# Nanobody substitutions against a UPF0033 domain

The target is a UPF0033 domain-containing protein from the Terrabacteria group.

Target sequence: MTTVDAKGYSCPEPVIMLRKAMMAKDNEYTVLVDNTASRENVTRYAEHQGYTVSVSEADGVYTLICRK

Starting nanobody, numbered sequentially: QVQLVESGGGVVQTGDSLMLSCTVSGHTLSIFPRGWFRQTPRKQREFVAAIDVETGSTIYGNSVKGRFTVSRDNAKNMVYLRMNSLKPEDTAVYFCAVALGPGVSLDDPRDVLYWGQGTQVTVSS

The predicted pose of the binder on its target:
Amino acid sequence: MTTVDAKGYSCPEPVIMLRKAMMAKDNEYTVLVDNTASRENVTRYAEHQGYTVSVSEADGVYTLICRK
Amino acid sequence: QVQLVESGGGVVQTGDSLMLSCTVSGHTLSIFPRGWFRQTPRKQREFVAAIDVETGSTIYGNSVKGRFTVSRDNAKNMVYLRMNSLKPEDTAVYFCAVALGPGVSLDDPRDVLYWGQGTQVTVSS
Repeated sequence: MTTVDAKGYSCPEPVIMLRKAMMAKDNEYTVLVDNTASRENVTRYAEHQGYTVSVSEADGVYTLICRK
Repeated sequence: QVQLVESGGGVVQTGDSLMLSCTVSGHTLSIFPRGWFRQTPRKQREFVAAIDVETGSTIYGNSVKGRFTVSRDNAKNMVYLRMNSLKPEDTAVYFCAVALGPGVSLDDPRDVLYWGQGTQVTVSS
């Protein structure tokens, strides 16, 4: 399991960070973002890469679990 | 701030050639695929052509295959659309677009992260 902590970053940086992690070609990634634009952009990007995304939210932080 | 600026539009005759160019500001998007869509009044934006700026791979809409060529100049962060054998049906506003992420096939307007303002191309019969 690989966690990508993108809190404090705005679009498109979280997607760039996730792309770098995906070079390892794991079946699961967890992405942390703190704004709705990044949540939406990362979700669409992960879906484009063949992952299903589950989203949870706590204290202004979105946790995106991306699974194949 | 991200800005996509198109240039090269104008009025031409059937059979003419025209080249559009698109500049994107900001280096963070330099590896994102870029492309061209077009729109006539009363229709949804139609995919024209796209290029993966990292690999050079291109895709084209069926109505423009063999007539249009998309290309890149990564040093200038520019993408071009060369339009040959223009027809009146090619009349539209042409938009430069940036994909929502690296490696994304840019053939669906829902996968566009940023749009340009558009440049008008008019082909007279």

All structures and binding effects here are predicted by computation, not measured in a laboratory.

## 1. Positions 32 and 101

What happens if we change the binder's phenylalanine 32 to serine and glycine 101 to serine?

Result: Predicted binding is weaker, and no reliable pose emerges. Phe32 in CDR1 rests on target Pro12 and Ile16, while Gly101 in CDR3 grazes target Val15 and Tyr45. Small, polar serine may cover Phe32's nonpolar patch poorly, but either substitution could be responsible.

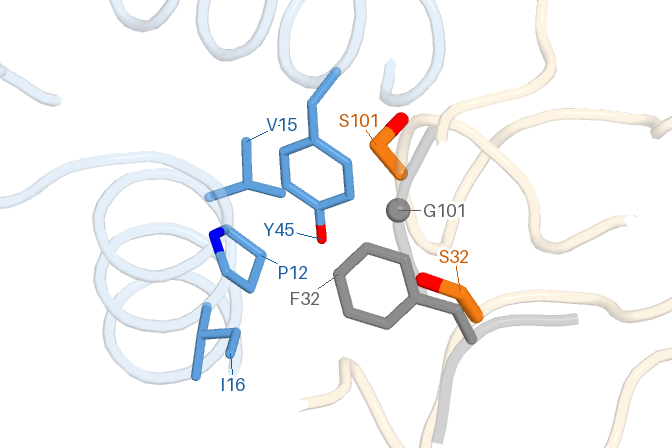
Serines 32 and 101 near target Pro12, Val15, Ile16 and Tyr45, with old side chains gray, new ones orange and target residues blue. Throughout, dashed lines are the polar contacts of just the one model drawn; the discussion ignores those that don't recur across predictions.

## 2. Positions 100 and 101

How about leucine 100 to valine, with glycine 101 to serine?

Result: The calculation disfavors this candidate and leaves its placement uncertain. Leu100 in CDR3 lies against target Arg44 and Tyr45, which shorter valine may struggle to reach. Ser101, shared with the previous candidate, is also suspect.

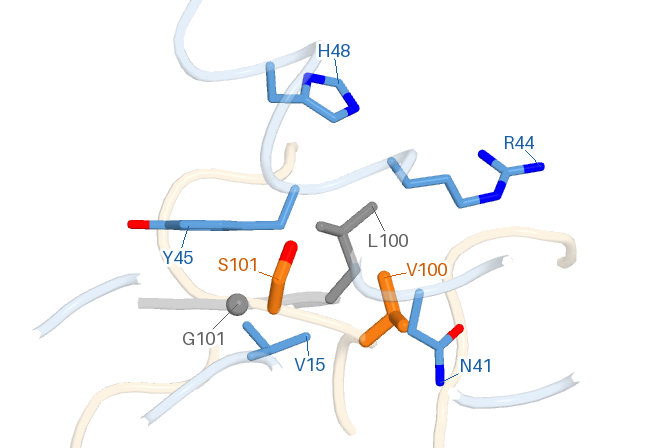
Val100 and Ser101 near target Arg44, Tyr45 and His48.

## 3. Positions 101 and 102

What follows from glycine 101 to isoleucine and proline 102 to methionine?

Result: Predicted binding is essentially unchanged, so the starting design remains the running best. The pose shifts. Ile101 meets target His48, but Met102 loses proline's contact with target Arg19 and its backbone hydrogen bond to target Tyr45.

Binder Ile31 gains target Ile16, and binder Phe32 and Leu100 gain target Val15. Meanwhile, binder Val104 leaves target Tyr45 and His48, and binder Asp111 loses its hydrogen bond to that histidine. Gains and losses appear to cancel.

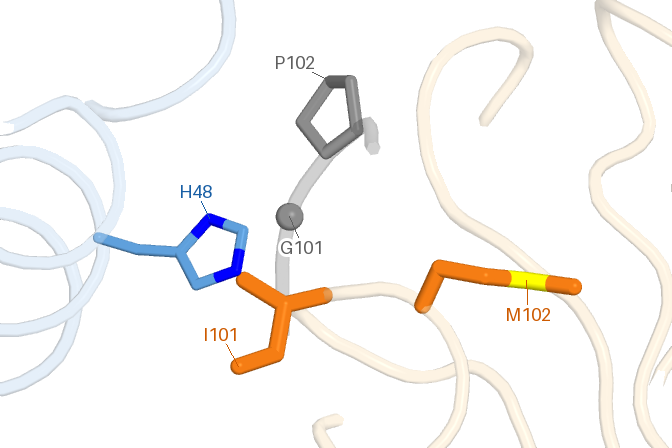
Ile101 and Met102 with target His48, the old binder laid onto the new pose.

## 4. Positions 28 and 104

Suppose we change threonine 28 to lysine and valine 104 to isoleucine?

Result: Predicted affinity is higher, making this the running best. Thr28 in CDR1 only brushes the target, whereas long, positive Lys28 lies along target Glu13 and Ile16 and forms a salt bridge with the glutamate. In CDR3, Ile104 keeps valine's contact with target His48 but not Tyr45. The salt bridge is a plausible explanation, though it is not tested alone.

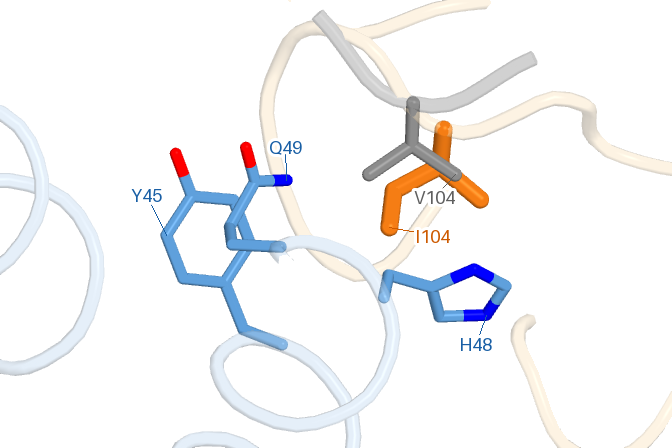
Valine 104 to isoleucine beside target Tyr45, His48 and Gln49.

## 5. Positions 32 and 101

What about phenylalanine 32 to leucine, with glycine 101 to arginine?

Result: Predicted binding is greatly reduced, with no dependable pose. Leucine keeps position 32 nonpolar but offers less surface to target Pro12 and Ile16. Arginine puts bulk and charge where glycine has no side chain, possibly crowding target Val15 and Tyr45.

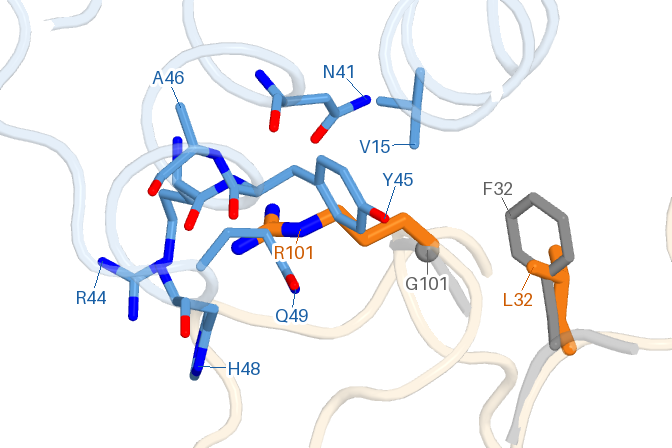
Leu32 and Arg101 laid onto the earlier pose, with target Val15, Tyr45 and His48.

## 6. Positions 28, 54 and 100

How does the binder fare with lysine 28 to asparagine, glutamate 54 to aspartate and leucine 100 to tryptophan?

Result: The predicted effect is strongly negative, and the complex is poorly defined. Neutral asparagine cannot keep the salt bridge to target Glu13. Glu54 in CDR2 pairs with target Arg19, perhaps beyond aspartate's reach, and tryptophan may be too large beside target Arg44 and Tyr45.

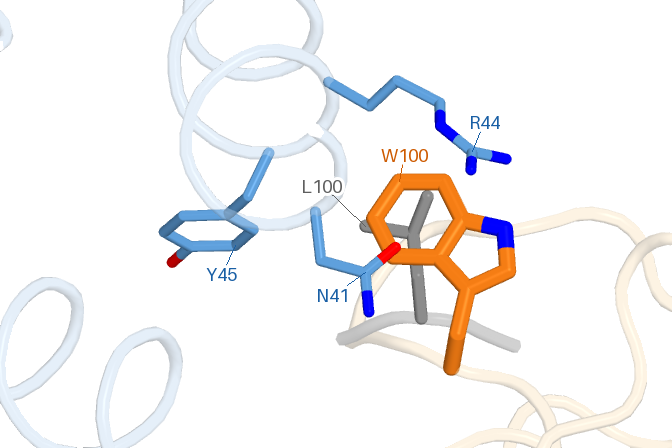
Leucine 100 to tryptophan beside target Asn41, Arg44 and Tyr45.

## 7. Positions 32, 109 and 110

What comes of phenylalanine 32 to leucine, proline 109 to glutamate and arginine 110 to lysine?

Result: The calculation favors this candidate, which becomes the running best. Leu32 keeps target Pro12 and gives up Ile16, which binder Ile31 now covers. Binder Leu100 also gains target Asn41.

In CDR3, neither residue at 109 touches the target steadily. Arg110 makes a backbone hydrogen bond to target Arg44 but brings like charges close together; Lys110, though still positive, rests against that arginine. Better packing or eased repulsion could contribute. Leucine's acceptance here suggests that Arg101 was the larger problem in candidate 5.

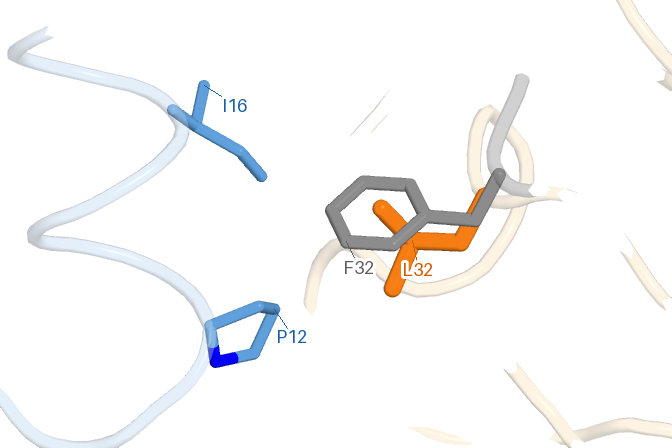
Phenylalanine 32 to leucine beside target Pro12 and Ile16.

## 8. Positions 111 and 113

What if we change aspartate 111 to asparagine and leucine 113 to phenylalanine?

Result: Predicted affinity is far lower, and no convincing pose is found. Asp111 in CDR3 forms a salt bridge with target Arg44 and hydrogen bonds to target His48. Asparagine has a similar shape but lacks the charge. Phenylalanine may also overfill Leu113's place against target Cys11 and Pro12.

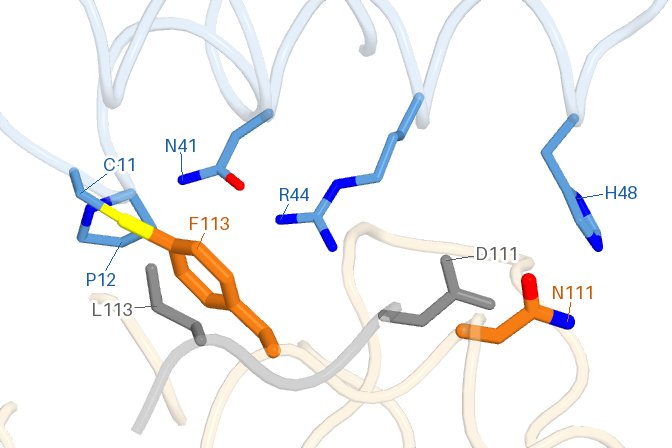
Asn111 and Phe113 near target Cys11, Pro12, Arg44 and His48.

## 9. Positions 27, 102 and 111

Where do histidine 27 to arginine, proline 102 to aspartate and aspartate 111 to tyrosine lead?

Result: This candidate is heavily disfavored by the calculation, with its binding geometry unresolved. His27 in CDR1 touches target Glu13, and Pro102 touches target Arg19. Their replacements look complementary in charge, yet tyrosine removes Asp111's salt bridge, and losing proline may loosen the loop.

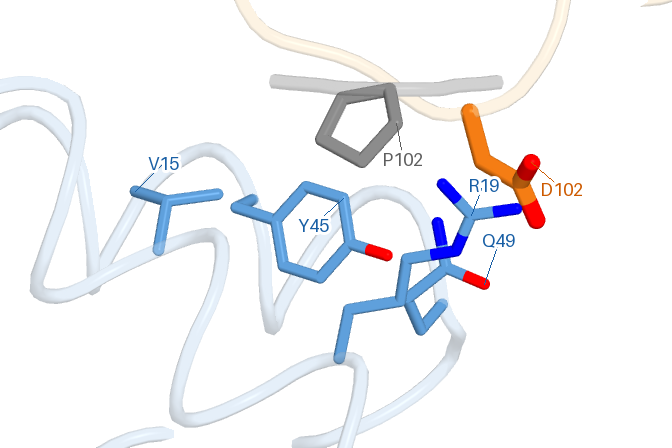
Proline 102 to aspartate laid onto the earlier pose, near target Val15, Arg19 and Tyr45.

## 10. Positions 100 and 105

What do leucine 100 to isoleucine and serine 105 to proline do?

Result: Predicted binding is stronger, and both substitutions join the running best. Ile100 keeps target Asn41 and Arg44 but loses Tyr45. Position 105 has no lasting target contact before or after. The contacts do not explain the gain, although proline might stiffen CDR3.

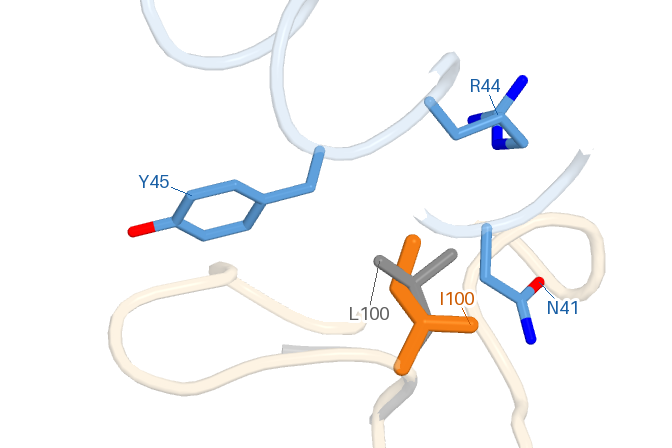
Leucine 100 to isoleucine beside target Asn41, Arg44 and Tyr45.

## 11. Positions 32 and 54

How do leucine 32 to histidine and glutamate 54 to aspartate compare?

Result: Predicted binding is much weaker, without a trustworthy pose. Histidine brings polarity to leucine's nonpolar contact with target Pro12. Aspartate, as in candidate 6, shortens the reach toward target Arg19.

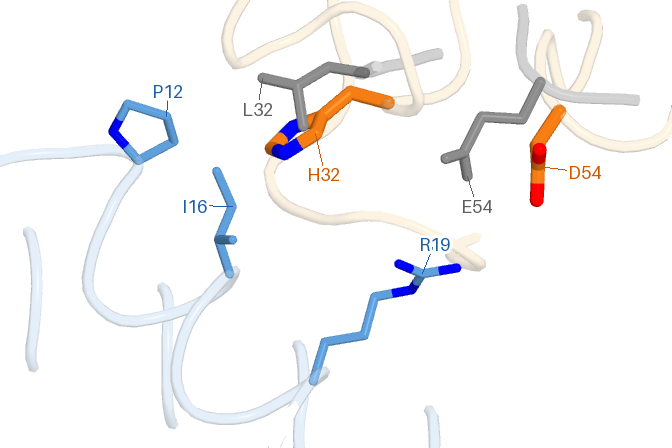
His32 and Asp54 near target Pro12, Ile16 and Arg19.

## 12. Positions 104 and 110

And isoleucine 104 to threonine, with lysine 110 to glycine?

Result: Predicted affinity drops sharply, and the binder's position is uncertain. In the running best, Ile104 sits against target Tyr45 and His48, rings that smaller, polar threonine probably covers less well. Glycine may also loosen the backbone through which Lys110 now hydrogen bonds to target Arg44.

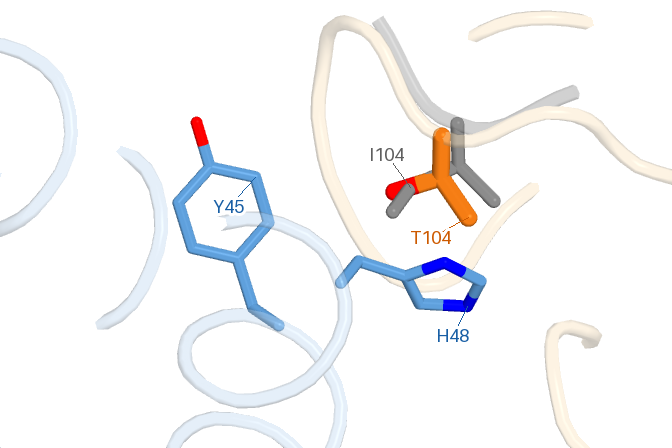
Isoleucine 104 to threonine laid onto the earlier pose, beside target Tyr45 and His48.

## 13. Positions 28, 54 and 110

What happens with lysine 28 to alanine, glutamate 54 to glutamine and lysine 110 to glutamine?

Result: The predicted effect is large and negative. Ala28 keeps only target Pro12, losing Ile16 and the Glu13 salt bridge, and Gln54 lets go of target Arg19. Binder His27 also loses its hydrogen bond to target Glu13, and binder Ile31 leaves target Ile16. Gln110 preserves the backbone bond to target Arg44, so the lost salt bridges are the likelier cause.

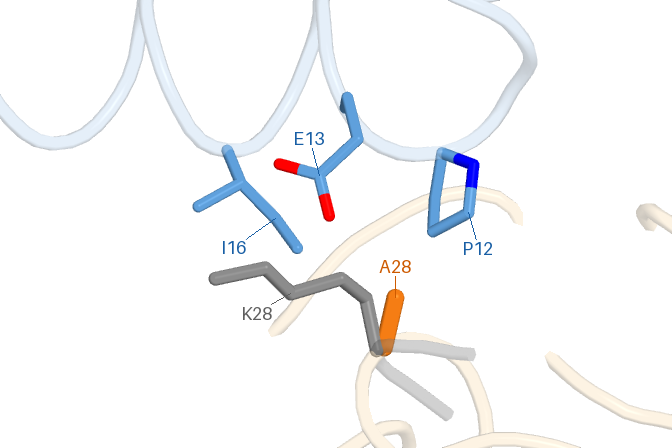
Lysine 28 to alanine beside target Pro12, Glu13 and Ile16.

## 14. Positions 104 and 113

What of isoleucine 104 to asparagine and leucine 113 to asparagine?

Result: Predicted binding is severely reduced, and no clear pose emerges. Ile104 covers target Tyr45 and His48, while Leu113 covers target Cys11 and Pro12. Polar amides probably suit these packing sites poorly, since burying them costs hydrogen bonds to water.

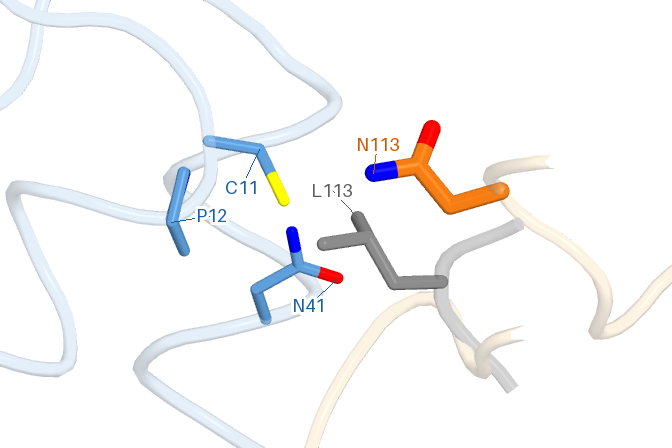
Leucine 113 to asparagine near target Cys11, Pro12 and Asn41.

## 15. Positions 29, 100 and 111

Suppose we change leucine 29 to isoleucine, isoleucine 100 to methionine and aspartate 111 to asparagine?

Result: The calculation strongly disfavors this candidate and cannot place it reliably. The nonpolar swaps alter the shapes presented to target Pro12 by position 29, and to target Asn41 and Arg44 by position 100. Asn111 again removes the charge facing Arg44, a recurring suspect.

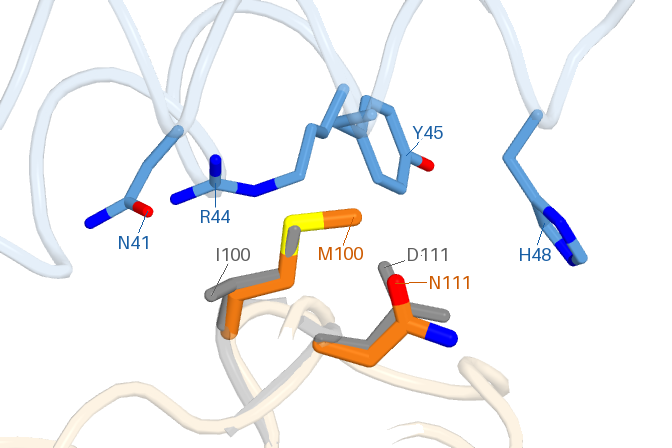
Met100 and Asn111 near target Asn41, Arg44, Tyr45 and His48.

## 16. Positions 100, 102 and 104

What follows from isoleucine 100 to histidine, proline 102 to tryptophan and isoleucine 104 to glutamate?

Result: Predicted affinity is much lower, with no settled pose. Polarity arrives against target Asn41 and Arg44, bulk beside target Arg19, and charge against target Tyr45 and His48. Any of these could disrupt CDR3's packing.

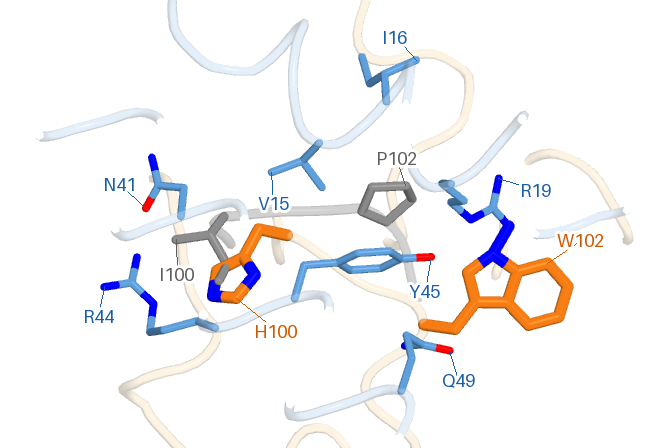
His100 and Trp102 near target Arg19, Asn41, Arg44 and Tyr45.

## What this target wants

Candidate 10 is the overall best, with a confidently modelled interface and far stronger predicted binding than the start. It carries the substitutions from candidates 4, 7 and 10.

Final sequence: QVQLVESGGGVVQTGDSLMLSCTVSGHKLSILPRGWFRQTPRKQREFVAAIDVETGSTIYGNSVKGRFTVSRDNAKNMVYLRMNSLKPEDTAVYFCAVAIGPGIPLDDEKDVLYWGQGTQVTVSS

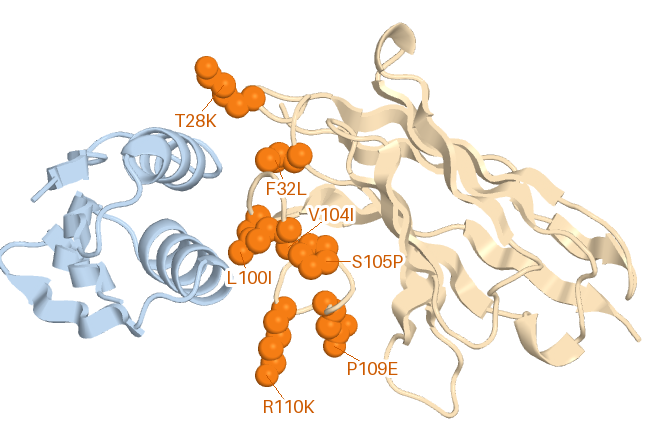
The final complex, target pale blue and binder pale orange, with side chains that differ from the start as orange spheres.

The predictions favor complementary charges: binder Lys28 for target Glu13, Glu54 for target Arg19, and Asp111 for target Arg44. Hydrogen bonds add support, from binder His27 to target Glu13, Asp111 to target His48, and the backbone of Lys110 to target Arg44.

They also favor medium-sized nonpolar side chains. Binder Leu29, Leu32 and Leu113 gather around target Pro12, and binder Ile31 covers target Ile16. Along the target's helices, binder Ile100 meets Asn41 and Arg44, Pro102 meets Arg19, and Ile104 meets Tyr45 and His48.

Because substitutions always come in groups, individual effects remain inferences. Still, the predictions argue against neutralizing the salt bridges, shortening Glu54, placing serine or arginine at 101, and introducing polar side chains or oversized rings at the binder's nonpolar contacts.